# Fitting a minibinder to a rubrerythrin domain

A tryptophan near the end of the target chain, one helical turn from a second tryptophan, is the most distinctive residue of this site. The target is a rubrerythrin diiron-binding domain-containing protein from Acidilobales, possibly just one domain of it, and the binder is an 87-residue minibinder.

Target sequence: MSSYKFEDRRRLVSYFKNEAKREINYSDDVRKTSNNSINPIVKLIMEAVSQDSIKHSKIYETMSLIIENPQLITEKESEMVLDDMKRHIENEKESIEELNNLLKDKAIQDDKPLKFLIEMLLRDEKLHHAMLSDLYNILIKNITLTERDIWDQIWKDSMYHGTPGG

Starting design: MDELIDRAEASDDPLIQIVLRLMYYVDLRIVSTEKRIAAMEAGEEPEPWSGPEPPGDTLEENREFLAVSERMMPKLVALAEELLAAQ

This is the structural model for those sequences.
């Protein structure tokens, strides 16, 4: 059955899959620049940009995946994964505390390249902590069981080609 | 179909919004499985399945998966129509 609304969703899936490939190509291009530099800070920053492009590719792939499989984000997460997430959140908090303490060191404060790099680490650790904490809070709310129930009922009814109204 | 989807999109009812999302998902499943079947019938390697519950590796398994998916869509449409009529 054809529908303009269905075609819009199909185009979005194709777009995200193509963007994921483009980000990998961009990552490879940036890495070539890094390989040609002799400055270790330039090499590091270009490598970091390359890794972010790979991360962007994964985000595009995930957006495509959840459009094609919306039930994946509505299922209850296992207790083991939730416990592991709490442990990782505490690890990120500890890393933030260690980096903040390191920034108090006069030797670090007086060395602008080292300070820049430690501040870069601190920013990334704060981002990781925020991302994990926000995701954990979403997962424990358990707000989407109704969608799974509807899917399971329709799937079961469609799996057996029997009398309608079952 | 477009009229039903327009009415569902305009609704504030969370159940209707869930059914609409499932209709979009089933449509994508049908298209993806049709492409896999076409590739298998042409003697080509089918596209890898993204996500859970793959249709299987054989042409027969993919044809059955498609038939199930095709039966799901009218049930979802009927449910959406029922929920919209109750508003």
């Amino acid at each position: 059955m054809s529908s303009y609304k269905f075609e819009d969703r199909r185009r979005l899936v194709s777009y995200f899959k193509n963007e994921a490939k483009r980000e990998i190509n961009y990552s490879d291009d940036v890495r070539k620049t890094s390989n040609n530099s002799i400055n270790p800070i330039v090499k590091l920053i270009m490598e970091a940009v390359s890794q972010d492009s790979i991360k962007h590719s994964k985000i595009y792939e995930t957006m495509s995946l959840i459009i094609e499989n919306p039930q994946l984000i509505t299922e209850k997460e296992s207790e083991m994964v939730l416990d592991d997430m709490k442990r990782h959140i505490e690890n990120e908090k500890e890393s933030i505390e260690e980096l903040n303490n390191l920034l108090k060191d006069k030797a670090i404060q007086d060395d602008k390249p080292l300070k820049f790099l430690i501040e870069m680490l601190l920013r990334d650790e704060k981002l990781h902590h925020a991302m994990l904490s926000d995701l954990y809070n979403i997962l424990i709310k358990n707000i989407t069981l109704t969608e799974r129930d509807i899917w399971d009922q329709i799937w079961k009814d469609s799996m057996y080609h029997g009398t309608p109204g079952g | 179909m477009d009229e039903l989807i327009d009415r569902a999109e305009a609704s504030d009812d969370p159940l209707i919004q869930i059914v609409l999302r499932l209709m979009y998902y089933v449509d994508l499943r049908i298209v993806s499985t049709e492409k896999r079947i076409a590739a298998m019938e042409a003697g080509e390697e089918p596209e890898p399945w993204s996500g859970p519950e793959p249709p299987g590796d054989t042409l027969e398994e993919n044809r059955e998966f498609l038939a199930v998916s095709e039966r799901m869509m009218p049930k979802l449409v009927a449910l959406a129509e029922e929920l919209l009529a109750a508003q």

Every structure and every effect on binding described here comes from computation, with nothing measured in an experiment. Each trial makes one or two substitutions in the running best and is compared with it. The first running best is the starting design, which cannot be placed reliably on the target.

## The binder's helices and loop

Trial 1. What does D2R/E53D do in the binder's first helix and loop?

Prediction: The pair is predicted to impair binding. It reverses the charge at position 2 and shortens the acid at position 53. Neither design has a dependable placement, so contacts cannot explain the decline.

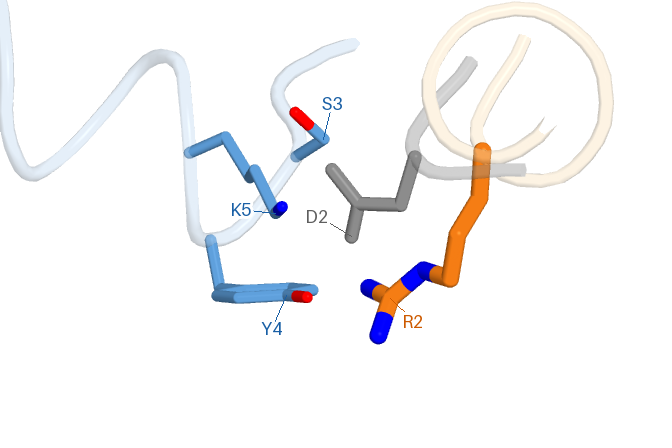
D2R with target S3, Y4 and K5, showing the old side chain in gray, the new one in orange and target residues in blue. These views use one predicted model apiece and draw its polar contacts as dashes; the text goes by what most predictions agree on, which may be fewer bonds.

Trial 2. How does E9D/R21H, in the first and second helices, fare?

Prediction: Modelled binding is about unchanged, and the starting design stays. One acid is shortened and an arginine becomes a mostly neutral histidine, but the binder still finds no settled position.

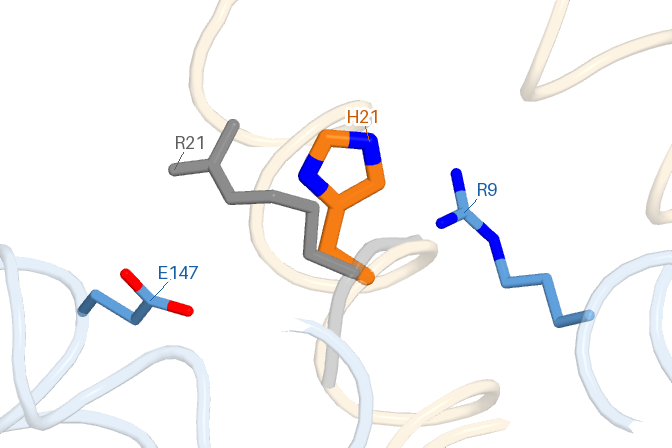
R21H with target R9 and E147.

Trial 3. What follows from D27G/K75V, in the second and third helices?

Prediction: These substitutions are expected to impair binding. Both remove a charge and bring in a residue less suited to a helix, which may unsettle the fold. There are no trustworthy contacts to offer an explanation.

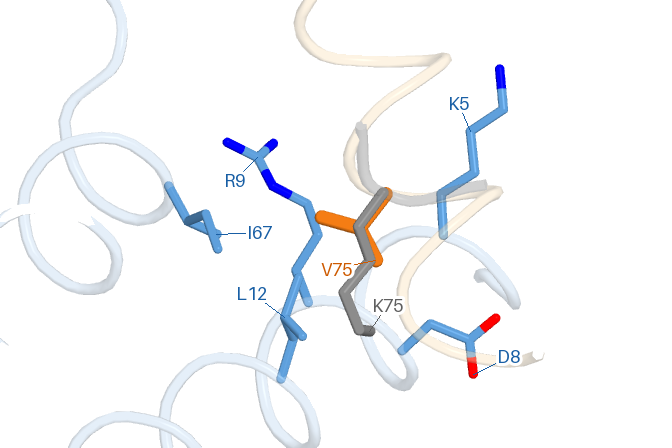
K75V with target K5, D8, R9, L12 and I67, the old binder overlaid on the new pose.

Trial 4. What happens with F65M in the third helix?

Prediction: F65M is predicted to improve binding, and it enters the running best. The binder now takes a well-defined position, with M65 against target W155 and M159. A flexible methionine may fit this nonpolar patch more easily than a rigid ring, although F65 has no reliable contacts for comparison.

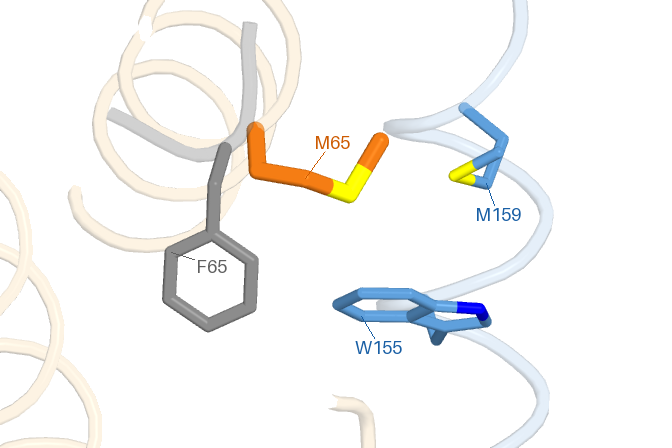
F65M with target W155 and M159.

## Around the target's tryptophans and N-terminal helix

Trial 5. What is the effect of R29I/P74A, in the second and third helices?

Prediction: Together they impair computed binding. Binder R29 lies against target W155, while P74 only grazes target M1, and with both replaced the placement becomes uncertain. Arginine pairs well with aromatic rings, so its loss is a plausible cause, but neither substitution is tested alone.

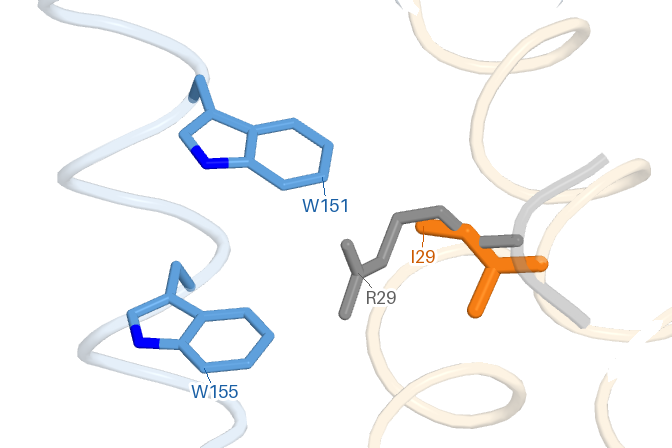
R29I with target W151 and W155.

Trial 6. How does the second helix respond to D27W/L28I?

Prediction: This pair is predicted to impair binding severely. Binder D27 touches target F6 and forms a salt bridge with target R10, while binder L28 rests on target R10 and I67. The variant has no clear position. Tryptophan adds bulk and cannot supply the negative charge, and isoleucine branches closer to the backbone than leucine, so either could contribute.

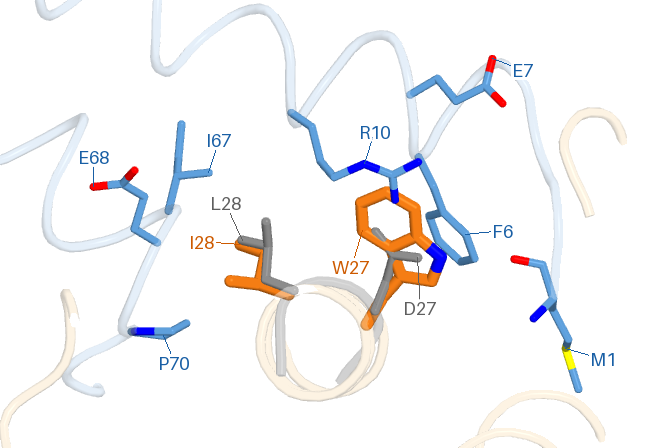
D27W/L28I overlaid on the earlier pose, with target residues including F6, R10 and I67.

Trial 7. What comes of D2A/L22P, in the first and second helices?

Prediction: Binding is greatly impaired in the model, and no dependable placement remains. Binder D2 touches target K5 and hydrogen bonds to target S3 and the backbone of Y4 and K5. Binder L22 sits against target I150 and W151. An alanine side chain cannot form those bonds, and proline tends to break a helix, but their shares of the damage cannot be separated.

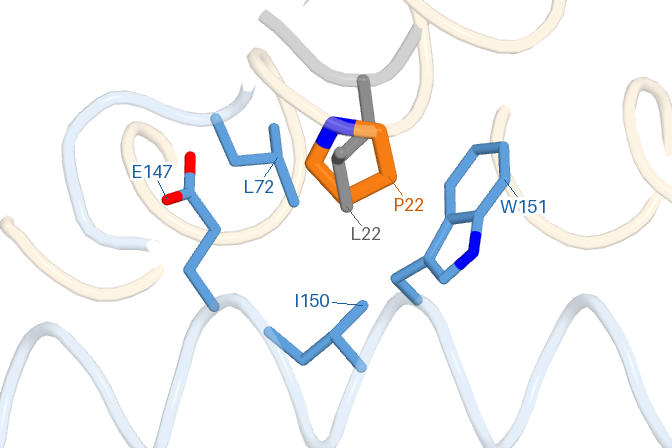
L22P overlaid on the earlier pose, with target L72, E147, I150 and W151.

Trial 8. What does E53N do in the loop?

Prediction: It is predicted to impair binding. Binder E53 hydrogen bonds to target W151 and lies against both W151 and W155. With asparagine the complex is poorly defined, perhaps because the shorter, neutral side chain cannot maintain that arrangement.

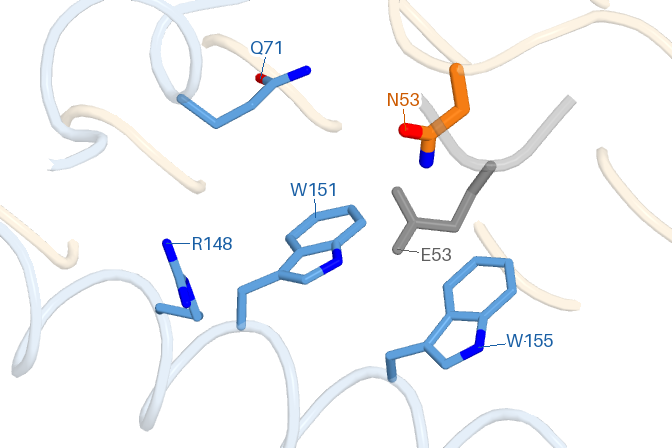
E53N with target Q71, R148, W151 and W155.

Trial 9. How does I5E/G51S, in the first helix and loop, compare?

Prediction: A large impairment of binding is predicted, with no reliable placement. Binder I5 nestles against target K5 and F6, whereas G51 merely brushes target N69 and Q71. Putting a charge against the F6 ring seems the likelier problem, though losing glycine's flexibility could also matter.

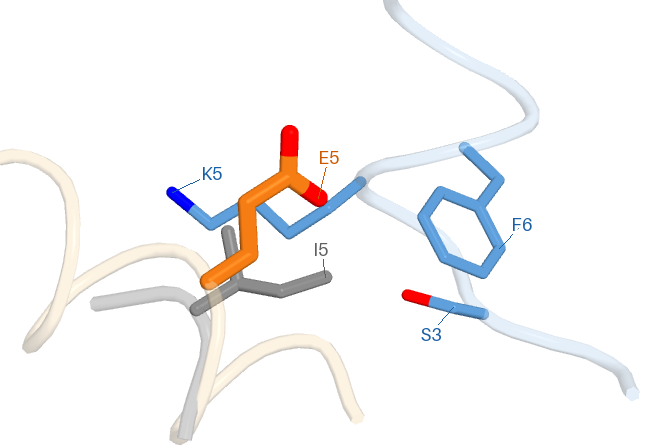
I5E overlaid on the earlier pose, with target S3, K5 and F6.

## Along the binder's second helix

Trial 10. What changes with I18T?

Prediction: I18T is expected to impair binding. Binder I18 leans on target T146 and E147, and with threonine the binder's position is in doubt. Even polar residues offer carbon surfaces for packing, which a smaller side chain bearing a hydroxyl probably covers less well.

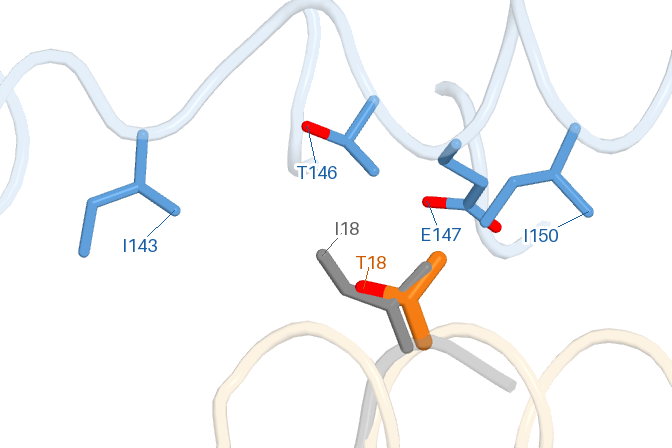
I18T with target I143, T146, E147 and I150.

Trial 11. What is the result of M23G?

Prediction: The substitution sharply impairs predicted binding. Binder M23 presses against target F6, and the glycine variant cannot be placed with confidence. Glycine both removes the nonpolar side chain and loosens a helix, so packing and fold may suffer together.

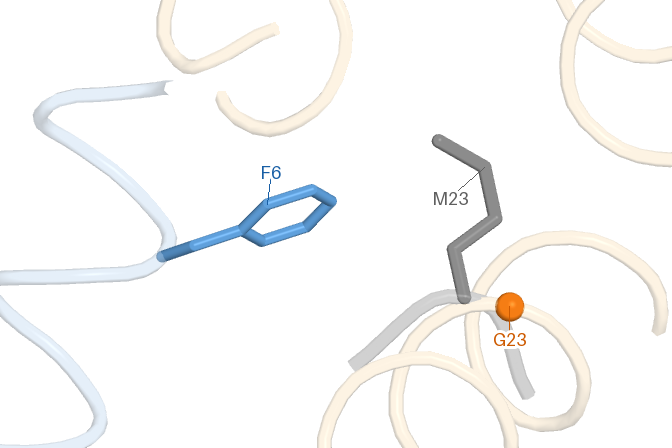
M23G overlaid on the earlier pose, with target F6.

Trial 12. How does L28K fare?

Prediction: It is predicted to impair binding greatly. Binder L28 meets target R10 and I67, while the lysine variant has no settled position. A positive charge is likely to be unwelcome between an arginine and a nonpolar isoleucine.

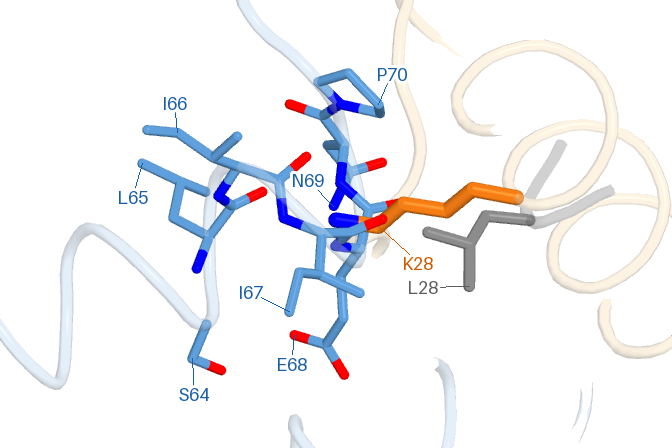
L28K overlaid on the earlier pose, with target S64 through P70.

Trial 13. What does Y25A do?

Prediction: Y25A is predicted to improve binding greatly, and it joins F65M in the running best. Binder Y25 contacts target P70 and W151, whereas alanine keeps only P70. Its neighbours gain, as binder R21 reaches target P70 and binder L28 reaches target V13 and E68. In the loop, binder S50 loses a hydrogen bond to target N69, and binder E53 stops touching the two tryptophans. The pattern suggests that tyrosine props the helix away from the target, and that closer seating outweighs the losses in the loop.

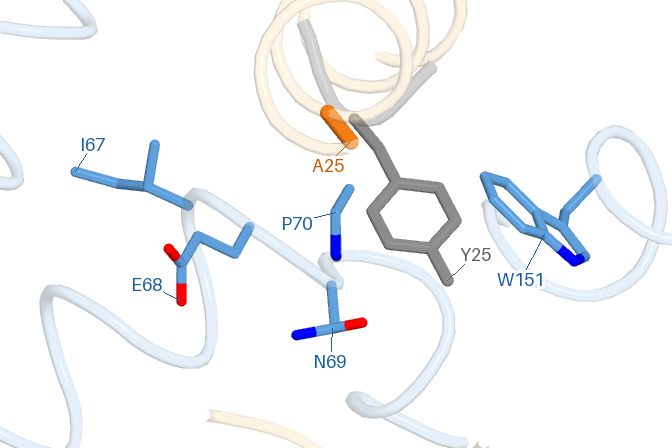
Y25A with target I67, E68, N69, P70 and W151.

Trial 14. What follows from R21N?

Prediction: Computed binding is impaired. Asparagine still touches target P70 but gives up the salt bridge that binder R21 makes with target E147. A new contact between binder R71 and target H161 apparently does not compensate. The charge pair probably matters once the binder is seated, which it is not when R21H is tried in trial 2.

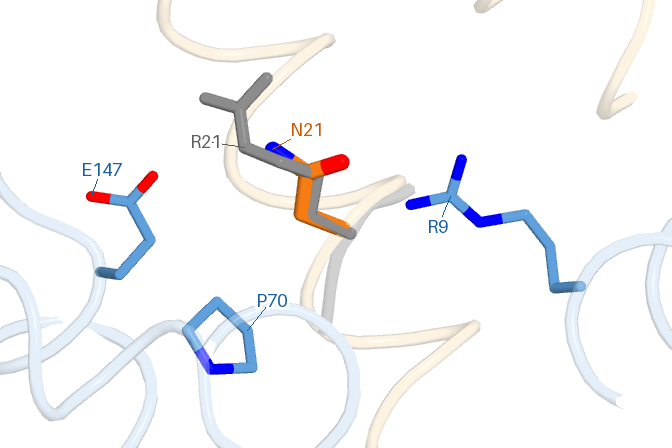
R21N with target R9, P70 and E147.

Trial 15. What is the effect of D27N?

Prediction: D27N is expected to impair binding severely. Binder D27 lies against target F6 and pairs with target R10, and without it the placement becomes unreliable. Asparagine has almost the same shape but no charge, which points to the salt bridge as the important feature. The declines with D27G and D27W fit this reading, although each comes with a second substitution.

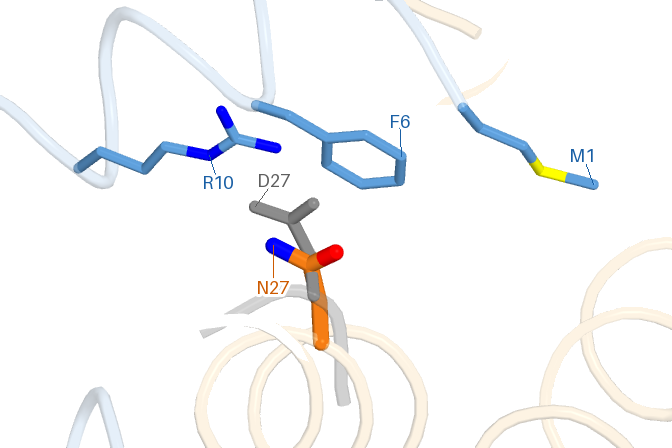
D27N overlaid on the earlier pose, with target M1, F6 and R10.

## The loop and the edges of the interface

Trial 16. What happens with P52E/E53N in the loop?

Prediction: The pair is predicted to improve binding, and both substitutions pass into the running best. Binder P52 rests on target L72. In its place, E52 makes a backbone hydrogen bond with target N69, a hydrogen bond to Q71 and a salt bridge with R148. Binder E53 has no steady partner by this stage, whereas N53 lies against target W155. Elsewhere, binder R29 and R71 gain contact with target W155 and H161 respectively, and binder S50 loses a hydrogen bond to target E68.

E53N alone impairs predicted binding in trial 8, where E53 still engages the tryptophans. After Y25A there may be less to lose, and E52 also keeps a negative charge in the loop. Neither substitution is isolated in this setting, so the credit belongs to the pair.

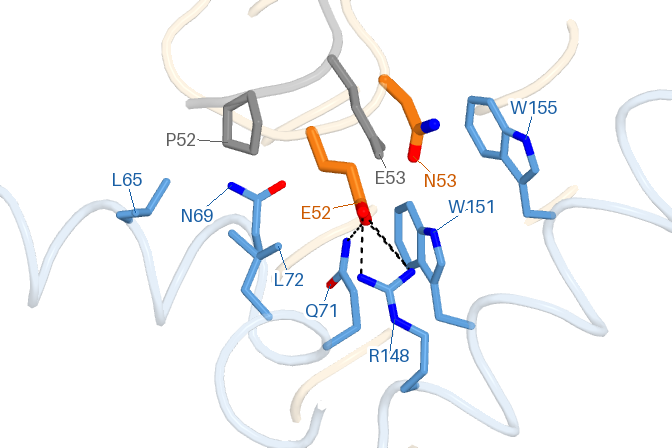
P52E/E53N with target residues including N69, Q71, L72, R148 and W155.

Trial 17. How does the first helix respond to D6A?

Prediction: Modelled binding is strongly impaired. Binder D6 forms a salt bridge with target K5, and the alanine variant has no dependable placement. Alanine suits a helix well, so the missing charge pair is a likelier cause than a damaged fold.

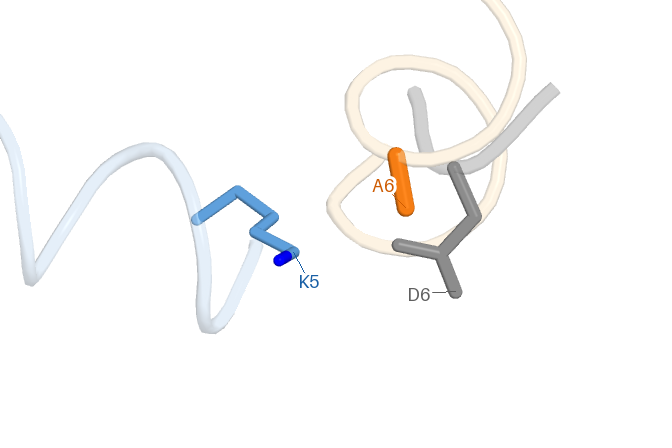
D6A overlaid on the earlier pose, with target K5.

Trial 18. What does I18V do in the second helix?

Prediction: Predicted binding stays about level, and the running best keeps I18. Valine preserves the contacts with target T146 and E147, although binder L15 loses touch with target L145. Valine and threonine are similar in shape, so the contrast with I18T suggests that nonpolar character counts for more than length, with the caution that the two trials start from different designs.

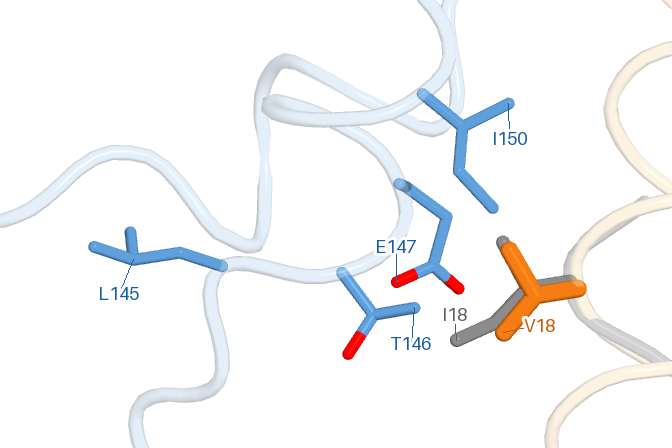
I18V with target L145, T146, E147 and I150.

## The interface as a whole

The overall best is the design from trial 16, carrying Y25A/P52E/E53N/F65M. It is predicted to bind far better than the starting design, and its interface is modelled with confidence.

Final design: MDELIDRAEASDDPLIQIVLRLMYAVDLRIVSTEKRIAAMEAGEEPEPWSGENPPGDTLEENREMLAVSERMMPKLVALAEELLAAQ

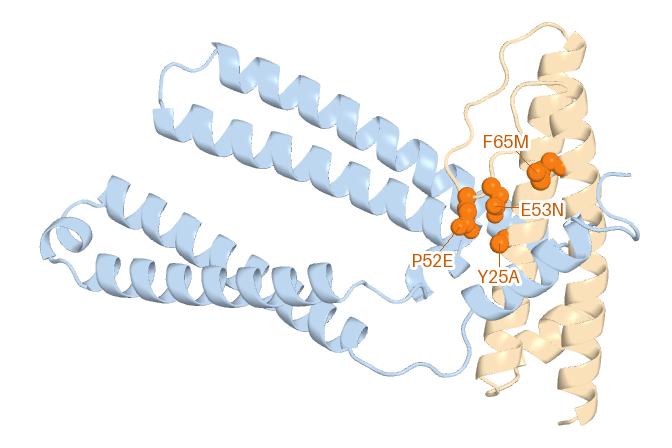
The whole final complex, with the target in pale blue, the binder in pale orange and the side chains that differ from the start as orange spheres.

The predictions favor a binder that matches the target's charges, with acids at binder positions 6 and 27 for target K5 and R10, and arginine at 21 for target E147. With alanine at 25, they also favor the loop pair E52 and N53, facing target R148 and W155.

Between these charges, they favor nonpolar packing: methionine at 23 against target F6, leucine at 28 against target V13 and I67, isoleucine or valine at 18 beside target T146, and methionine at 65 against target W155. Binder D2, I5, L22 and R29 also look worth keeping, though that evidence comes only from paired substitutions. Position 25, opposite target P70, does far better with a small side chain.

The predictions argue against neutralizing the salt bridges, putting a polar group at 18 or a positive charge at 28, and introducing glycine or probably proline into the second helix. They also disfavor a bulky tyrosine at 25, where extra contact from one side chain seems to come at the expense of its neighbours.